# Substitutions in a Nanobody Against RimM

The target was ribosome maturation factor RimM from Pseudomonadota.

Target sequence: MNVPDDLVELGRIGEPYGLKGWINVLPSSEEPDVLLKSKQWWVSRLPSSEGAVVRRAAQPKFEDLVFEPFRVLQSKPHSSRIVAHLEGIEQPELAAQFKGRRVYVSRARFPAPAEGEYYWVDLVGCRVTNLEGRVLGTVTQVVDHGAHPILSVKSDAEQEMLIPFVAAYVVNVDTQAKQIQADWQEDY

Starting nanobody, numbered sequentially along its chain: AVQLQASGGGFVQPGGSLRLSCAASGFTLILYEIGWFRQAPGKEREFVSYITAGDGSTYYADSVKGRFTISRDNSKNTVYLQMNSLRAEDTATYYCAKKQGMLVSPLRITYGYWGQGTQVTVSS

Predicted complex (target, then binder):
């Protein structure tokens, strides 16, 4: 089993599309281009049980999921969704079995960002220090409300601070080292 | 290529209304977040409103909430901004833009494709 350790959930499979095994995919991200450009998706499912009588709780945890690779033969926008033909899914009955499953793409296969741009998933988990070297906390989410993104940074004391992700406050970003340096002095 | 064209601006008296249009070509608009921004002379570009991909949830800057309505017509691949109860402070060039999705930047707004703006002038 060669499942990547960097899978990012990007969509959910809906009803079959047409008669030849295509599926509808509802993007869960605001960037459908990663799904449309990727030639390989990973689809989650619950593990198969031996025999038909075993039942599972309705709320599976991520670590309980099986991830299966599918080559994307074709995908395109359709209405408010993406429609896709995955290799090996050739009939609507088989496509119907995929309803409700989640779609993932390896982060390593995302298009390279332009210089000075970052995927927000790479910012989550970065340690934030100020210009004096004081640790402010760890990024827990990126909040994007239109004009500029905001880093939600949680300190070791579980206090949340909101740092605008703009050059006036963010001096350095190193997503490989998981470090962000910010000109931020909330304690004055 | 990918293009966004804002139109529908003009001169209007305070309390009046205008509807701006943002016509998209080269991509399927409903799959992307589309935002409206404005810039008055000598000021920085200001966020106005956005409509999300898919389900079309909307958000508005406090300065326009209750007066402006963003909407989308998928058959025309067009987003609209209905501007009611216009005030002199709404005078600006209005731009629409396509969100870059999962990308963010401290150096620039990641709404990556900007149309030419359309001028709205509210004269007192």
């Amino acid at each position: 089993m060669n499942v990547p350790d960097d899978l990012v959930e990007l969509g959910r499979i809906g009803e079959p599309y047409g008669l030849k095994g295509w599926i509808n995919v509802l993007p869960s991200s605001e960037e459908p281009d990663v799904l449309l450009k990727s030639k390989q998706w990973w689809v989650s499912r619950l593990p198969s049980s031996e025999g038909a009588v075993v039942r599972r709780a309705a709320q599976p945890k991520f670590e309980d999921l099986v991830f299966e690779p599918f080559r994307v033969l074709q995908s395109k926008p359709h209405s408010s969704r993406i429609v896709a033909h995955l290799e090996g899914i050739e009939q609507p009955e088989l496509a119907a079995q995929f309803k409700g499953r989640r779609v993932y793409v390896s982060r390593a296969r995302f298009p390279a960002p332009a210089e000075g741009e970052y995927y927000w998933v790479d910012l989550v988990g970065c340690r934030v220090t100020n210009l004096e070297g004081r640790v402010l906390g760890t990024v827990t989410q990126v909040v994007d409300h239109g004009a500029h993104p905001i880093l939600s940074v949680k300190s070791d004391a579980e206090q949340e601070m909101l740092i605008p992700f703009v050059a006036a406050y963010v001096v350095n970003v190193d997503t490989q080292a998981k470090q962000i340096q910010a000109d931020w002095q909330e304690d004055y | 290529a990918v293009q966004l064209q804002a139109s529908g601006g003009g001169f209007v008296q305070p309390g009046g209304s205008l509807r701006l249009s943002c016509a998209a070509s080269g991509f399927t608009l409903i799959l992307y977040e589309i935002g409206w921004f404005r810039q008055a002379p000598g000021k920085e570009r200001e966020f106005v409103s956005y409509i999300t991909a898919g389900d079309g949830s909307t958000y508005y800057a406090d300065s326009v909430k209750g007066r402006f309505t963003i909407s989308r017509d998928n058959s025309k691949n067009t987003v609209y901004l209905q501007m009611n109860s216009l005030r002199a402070e709404d005078t600006a060039t209005y731009y629409c833009a396509k969100k870059q999705g999962m990308l963010v930047s401290p150096l620039r707004i990641t709404y990556g494709y900007w149309g030419q703006g359309t001028q709205v002038t509210v004269s007192s």

Every structure and every change in binding described here was computed, and none was measured.

## Round 1: L103V and S105R

When L103V and S105R were modeled together in CDR3, the complex was greatly destabilized relative to the starting design, the initial baseline. Binder Leu103 had rested against target Pro113 and Tyr119, while binder Ser105 had touched target Glu117 and hydrogen-bonded to the Gly116 backbone. The variant could not be placed reliably, and the loss could not be assigned to either substitution alone.

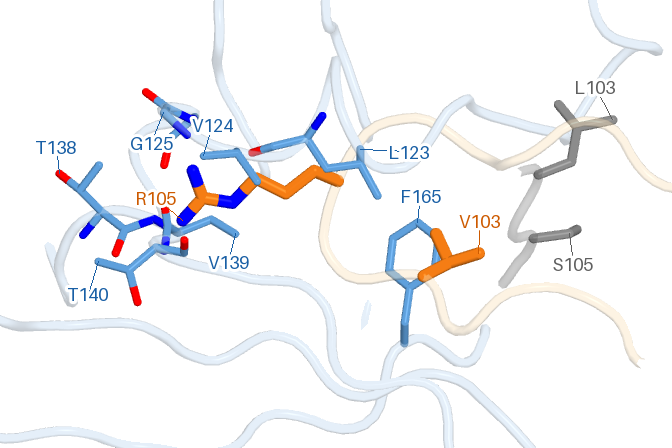
L103V and S105R are overlaid on the baseline pose near target Leu123, Val124 and Phe165, with old side chains gray, new ones orange and target residues blue. Only one of the repeated predictions is pictured each time, with dashes for its possible hydrogen bonds; some don't hold up in repeat predictions, and the text doesn't count them.

## Round 2: Q100H and G101P

The next pair was Q100H and G101P, in CDR3. Predicted affinity was about the same, and the baseline was kept. Binder Gln100 had only grazed target Glu31, and histidine found no lasting contact. Proline replaced the backbone hydrogen bond from binder Gly101 to target Glu31 with packing against Glu30 and Glu31. Other contacts shifted too, and the gains and losses may have canceled.

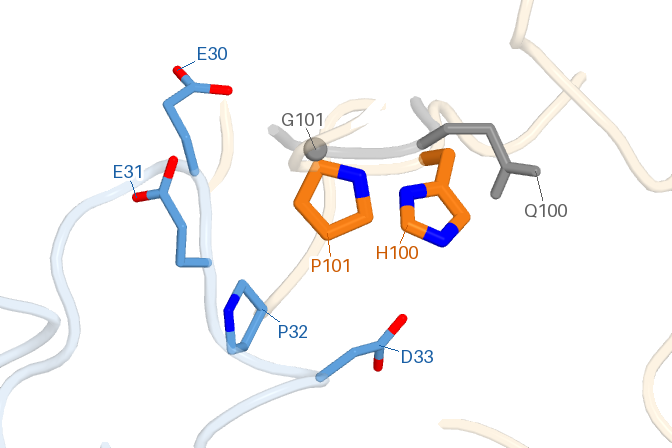
Q100H and G101P are shown with target Glu30, Glu31, Pro32 and Asp33.

## Round 3: K99Y and M102I

In the prediction, K99Y with M102I seemed highly unfavorable to binding, and this CDR3 pair was dropped. Binder Lys99 had formed a salt bridge with target Asp144. Binder Met102 had lain among target Leu10, Glu31, Phe110, Tyr119, Trp120 and Val121. Losing the charge, branching the flexible side chain, or both could explain why no dependable binding mode emerged.

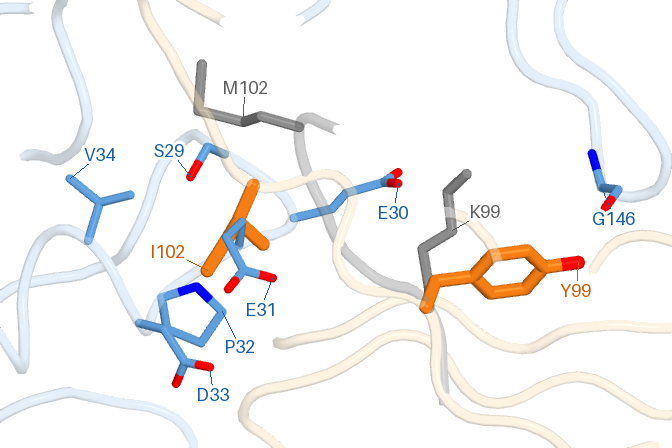
K99Y and M102I are overlaid on the baseline pose near target Ser29 through Val34 and Gly146.

## Round 4: P106W

With P106W installed, the nanobody was predicted to be an inferior binder, so proline stayed. In CDR3, Pro106 had fitted against target Tyr118, Phe165 and Val166, with a main-chain hydrogen bond to Ala167. Tryptophan is much bulkier and lacks proline's restraint on the backbone. Either difference could have mattered, but the variant's placement was uncertain.

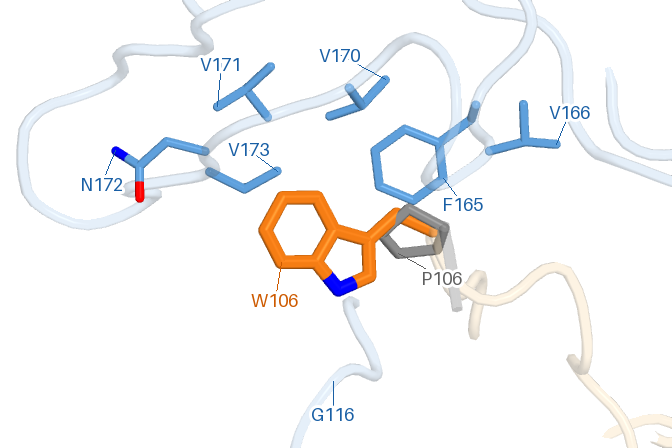
P106W is shown with target Phe165, Val166 and Val170.

## Round 5: S105L

When S105L was modeled, the complex was destabilized, and the baseline stood. Leucine has no hydroxyl to reproduce the hydrogen bond from binder Ser105 to the target Gly116 backbone. Although the new contacts were unresolved, a small polar residue plausibly suited this spot beside target Glu117 better than a hydrophobic one.

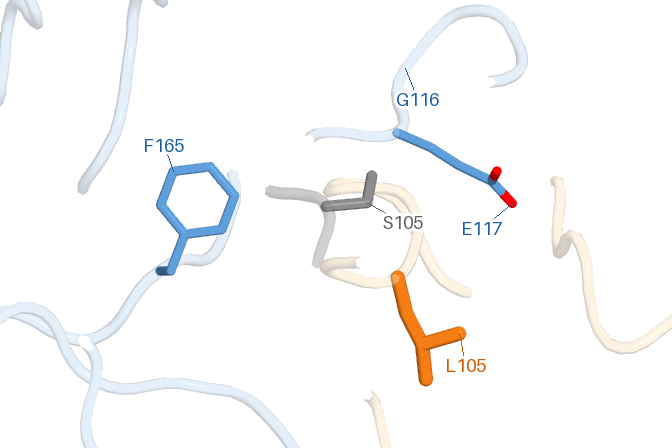
S105L is shown with target Gly116, Glu117 and Phe165.

## Round 6: L107N

Next came L107N, in CDR3. Predicted affinity was lowered, and leucine was retained. Binder Leu107 had only brushed target Gly116 and Ala167, and the variant had no trustworthy orientation, so the contacts did not explain the loss.

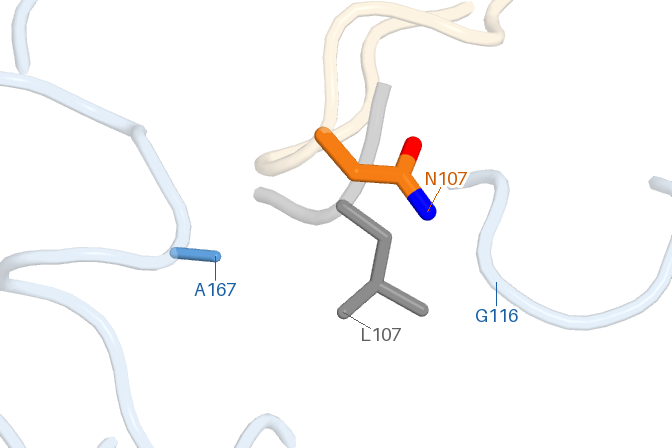
L107N is shown with target Gly116 and Ala167.

## Round 7: Q100Y

Placed in the baseline, Q100Y appeared unfavorable to modeled binding and was discarded. The faint contact between binder Gln100 and target Glu31 offered little explanation, and the variant could not be positioned with confidence. Since histidine had been tolerated alongside G101P, the larger tyrosine ring may have been harder to accommodate.

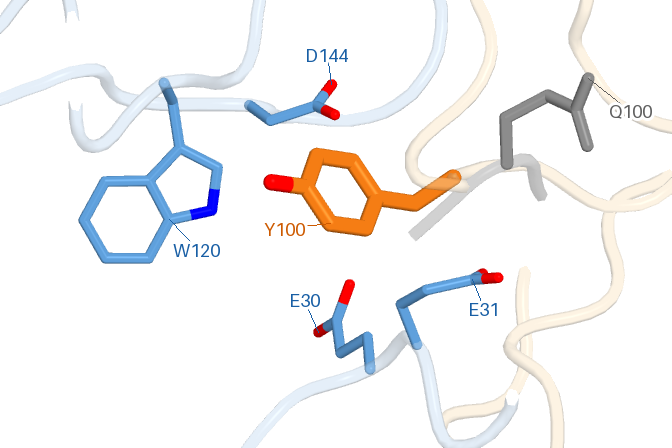
Q100Y is overlaid on the baseline pose near target Glu30, Glu31, Trp120 and Asp144.

## Round 8: G101R and P106F

With G101R and P106F installed, the nanobody was expected to be a far inferior binder, and neither was kept. Binder Gly101 had bonded through its backbone to target Glu31, and binder Pro106 had met target Tyr118, Phe165 and Val166. Large side chains may have crowded either site, although the computed arrangement was too uncertain to tell.

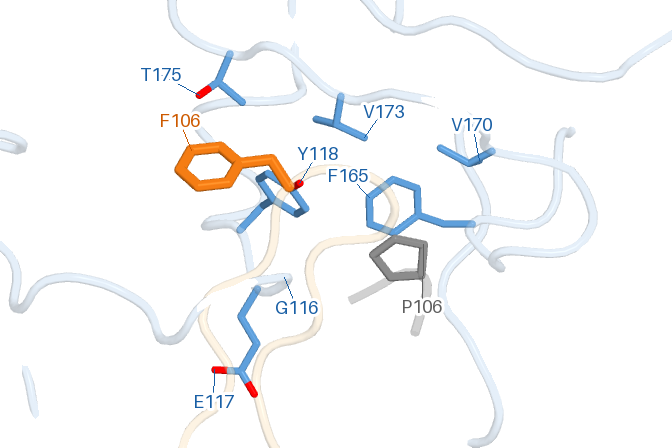
P106F is overlaid on the baseline pose near target Tyr118, Phe165 and Val170.

## Round 9: R108G

Modeling R108G destabilized the complex, so arginine remained. This CDR3 residue had formed a salt bridge with target Glu117 and a hydrogen bond to the Glu115 backbone. Glycine has no side chain for either role and may also have loosened the loop, consistent with the lack of a well-defined complex.

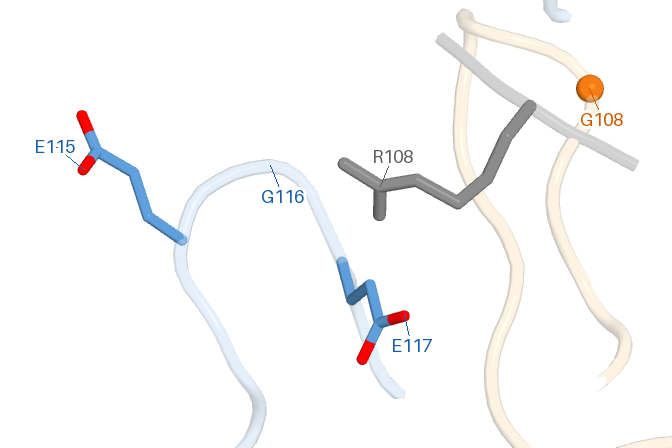
R108G is shown with target Glu115, Gly116 and Glu117.

## Round 10: K99L

The next substitution was K99L. Predicted affinity fell sharply, and the baseline was unchanged. Leucine could not replace the salt bridge from binder Lys99 to target Asp144, and no convincing fit was found. Unlike round 3, this round isolated position 99, suggesting that its positive charge was important.

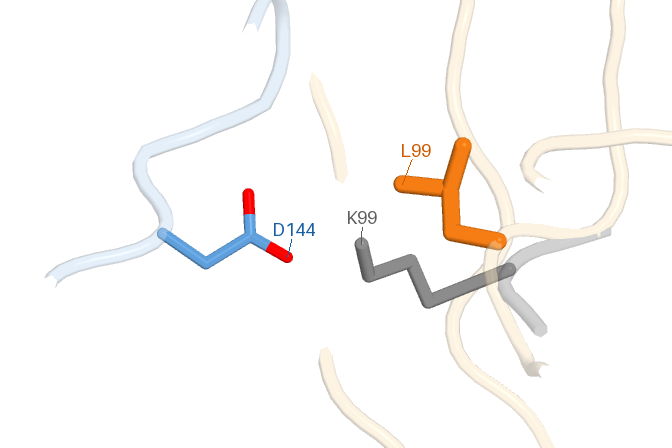
K99L is overlaid on the baseline pose beside target Asp144.

## Round 11: M102V

M102V seemed unfavorable to computed binding and was set aside. Binder Met102 had reached into a largely hydrophobic target pocket including Leu10, Phe110 and Tyr119, while pairing its backbone with that of Trp120. Valine's contacts could not be established, but its short, branched side chain probably lacked that reach.

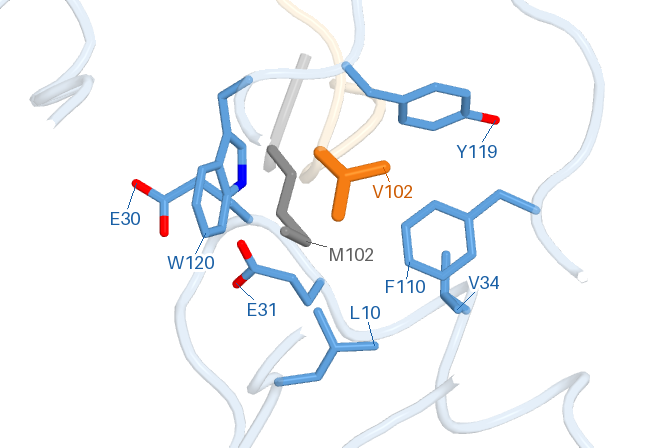
M102V is shown with target Leu10, Val34, Phe110, Tyr119 and Trp120.

## Round 12: L103I

With L103I installed, the nanobody was predicted to be a superior binder and became the baseline. The CDR3 residue kept its contact with target Tyr119 but exchanged Pro113 for Glu117. Isoleucine is the same size as leucine and branches closer to the backbone, which may have suited this extended stretch of loop. Valine also branches there, but its effect in round 1 was confounded by S105R.

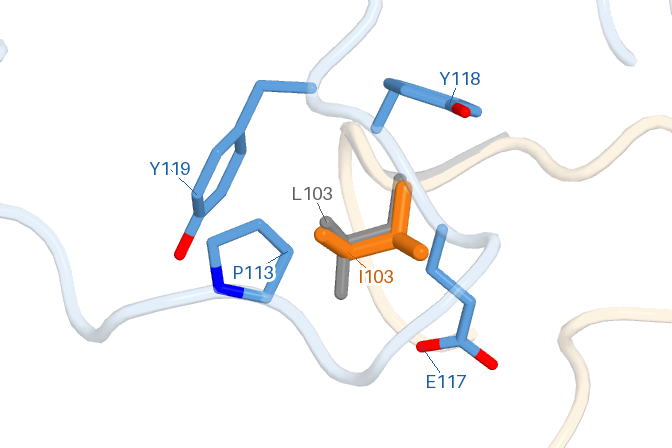
L103I is shown with target Pro113, Glu117, Tyr118 and Tyr119.

## Round 13: G54R

When G54R was modeled, the complex was stabilized, and the substitution joined L103I in the baseline. Gly54, in CDR2, had made no persistent target contact. Arginine lay against target Pro27 and hydrogen-bonded to the backbones of Pro27 and Ser28. Its length and hydrogen-bond donors probably let it engage carbonyl groups previously out of reach.

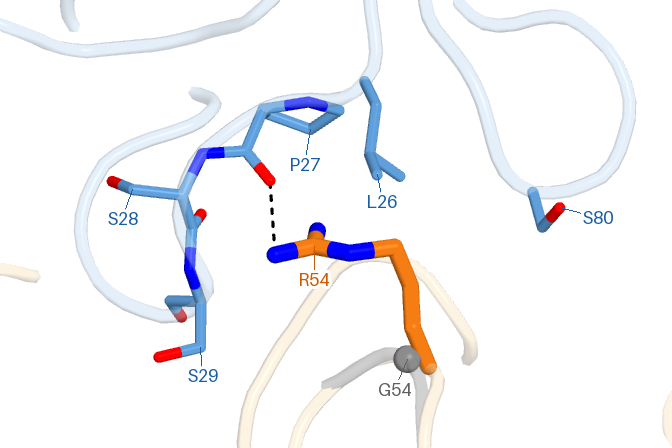
G54R is shown with target Leu26, Pro27, Ser28, Ser29 and Ser80.

## Round 14: P106I

P106I followed. Relative to the baseline, predicted affinity was greatly lowered, and proline was retained. Isoleucine preserved the main-chain bond to target Ala167 and the packing against Phe165 and Val166, but touched Val170 in place of Tyr118. Binder Arg108 lost its bond to the target Glu115 backbone, while binder Met102 gained contact with target Leu10. Together with P106W, this suggested that proline's ring shaped the loop in a way other hydrophobic residues did not.

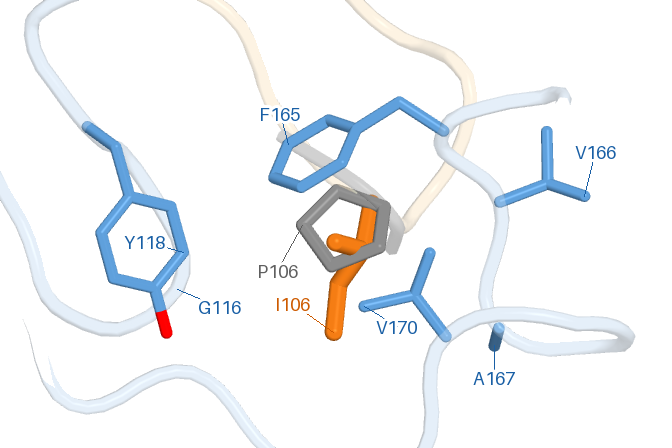
P106I is shown with target Tyr118, Phe165, Val166, Ala167 and Val170.

## Round 15: V104F

V104F appeared strongly unfavorable to predicted binding and was not adopted. In CDR3, Val104 had paired its backbone with target Tyr118 and nestled among Tyr118, Trp120, Asp144, Pro149 and Phe165. The variant had no reliable placement, plausibly because a phenyl ring overfilled that recess.

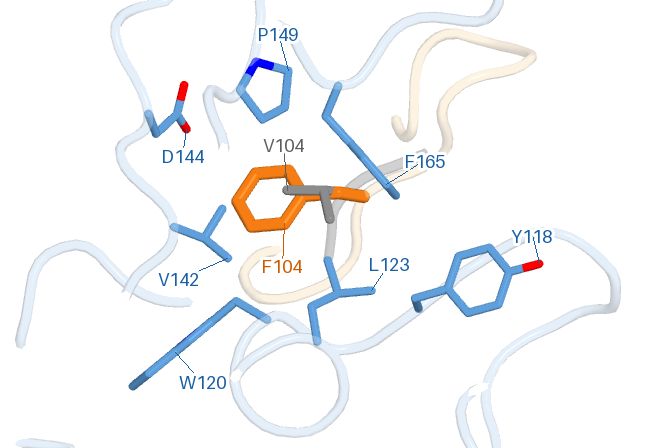
V104F is shown with target Tyr118, Trp120, Asp144, Pro149 and Phe165.

## Round 16: E33R and A53S

With E33R in CDR1 and A53S in CDR2, the nanobody was predicted to be a far superior binder, and both entered the baseline. Binder Glu33 had hydrogen-bonded to target His145, but in the starting model it had also sat near the like-charged target Glu30. Arginine formed a salt bridge with Glu30 and a hydrogen bond to the target Asp144 backbone. Binder Ala53 had scarcely reached target Ser29, whereas serine packed against target Glu30 and made a backbone hydrogen bond to it.

Among other shifts, binder Tyr50 gained a bond to the target His145 backbone, and binder Arg54 lost its bond to target Ser28. Turning repulsion into attraction was a plausible explanation, but neither substitution was tested alone.

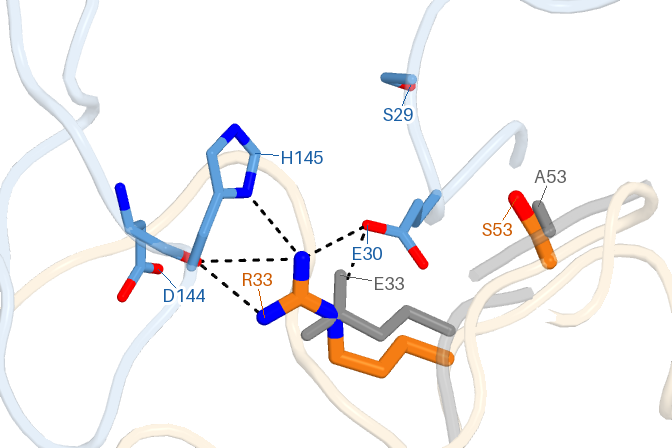
E33R and A53S are shown with target Ser29, Glu30, Asp144 and His145.

## Round 17: G101S and S105Y

When G101S and S105Y were modeled, the complex was severely destabilized, and the baseline stood. Binder Gly101 and Ser105 had hydrogen-bonded to target Glu31 and Gly116, respectively, and the variant's contacts could not be determined. A poor fit for tyrosine would agree with S105L, although G101S may also have contributed.

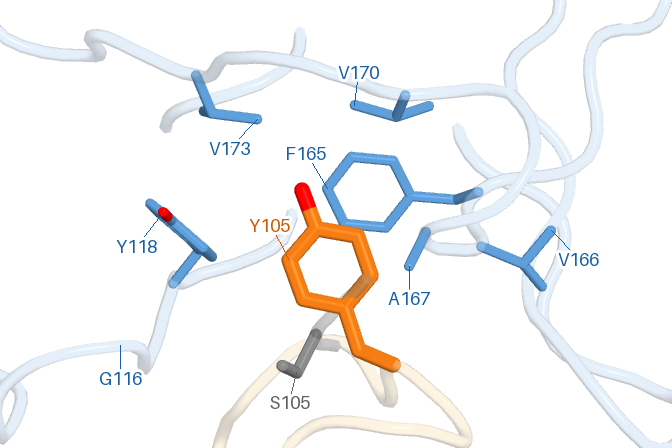
S105Y is shown with target Gly116, Tyr118, Phe165 and Ala167.

## Round 18: Q100N

With Q100N, predicted affinity was neither appreciably raised nor lowered, so glutamine stayed. Binder Gln100 had skimmed target Glu31 and Glu117, while the shorter asparagine packed against Glu31. That gain may have been offset as binder Gly101 lost its bond to target Glu31 and binder Tyr50 lost its contacts with target His145.

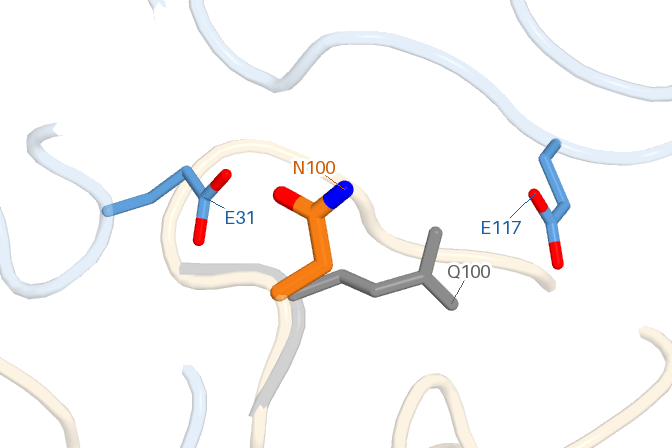
Q100N is shown with target Glu31 and Glu117.

## The final design

The best design carried E33R, A53S, G54R and L103I. It had a confidently modeled interface and was predicted to bind far better than the starting nanobody.

Final sequence: AVQLQASGGGFVQPGGSLRLSCAASGFTLILYRIGWFRQAPGKEREFVSYITSRDGSTYYADSVKGRFTISRDNSKNTVYLQMNSLRAEDTATYYCAKKQGMIVSPLRITYGYWGQGTQVTVSS

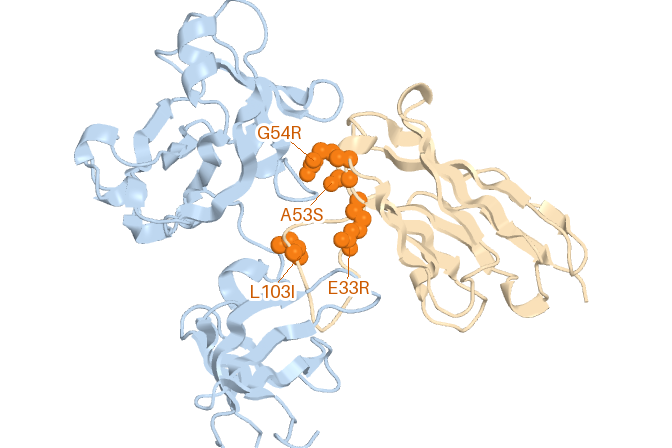
The whole final complex is shown with the target pale blue, the binder pale orange and the side chains introduced by E33R, A53S, G54R and L103I as orange spheres.

## What the predictions favored

The predictions favored a CDR3 that paired its backbone with target Tyr118, Trp120 and Ala167 and presented closely fitted nonpolar side chains. In the binder, these were a long, flexible Met102, a branched Ile103, a compact Val104 and a rigid Pro106, with a small polar Ser105 among them.

Around that core, they favored positive charges facing the target's acidic loops: binder Lys99 at target Asp144, binder Arg108 at target Glu117, and binder Arg33, introduced together with Ser53, at target Glu30. Binder Arg54 extended the interface to the target backbone at Pro27.

The binder changes to avoid were removing the charge at 99 or 108, shortening Met102, enlarging Val104 or Ser105, and replacing Pro106. Gly101 was changed only in pairs, so its requirements remained uncertain. Even lightly contacting positions had limits: position 100 tolerated asparagine but not tyrosine, and position 107 was predicted to do better with leucine than with asparagine.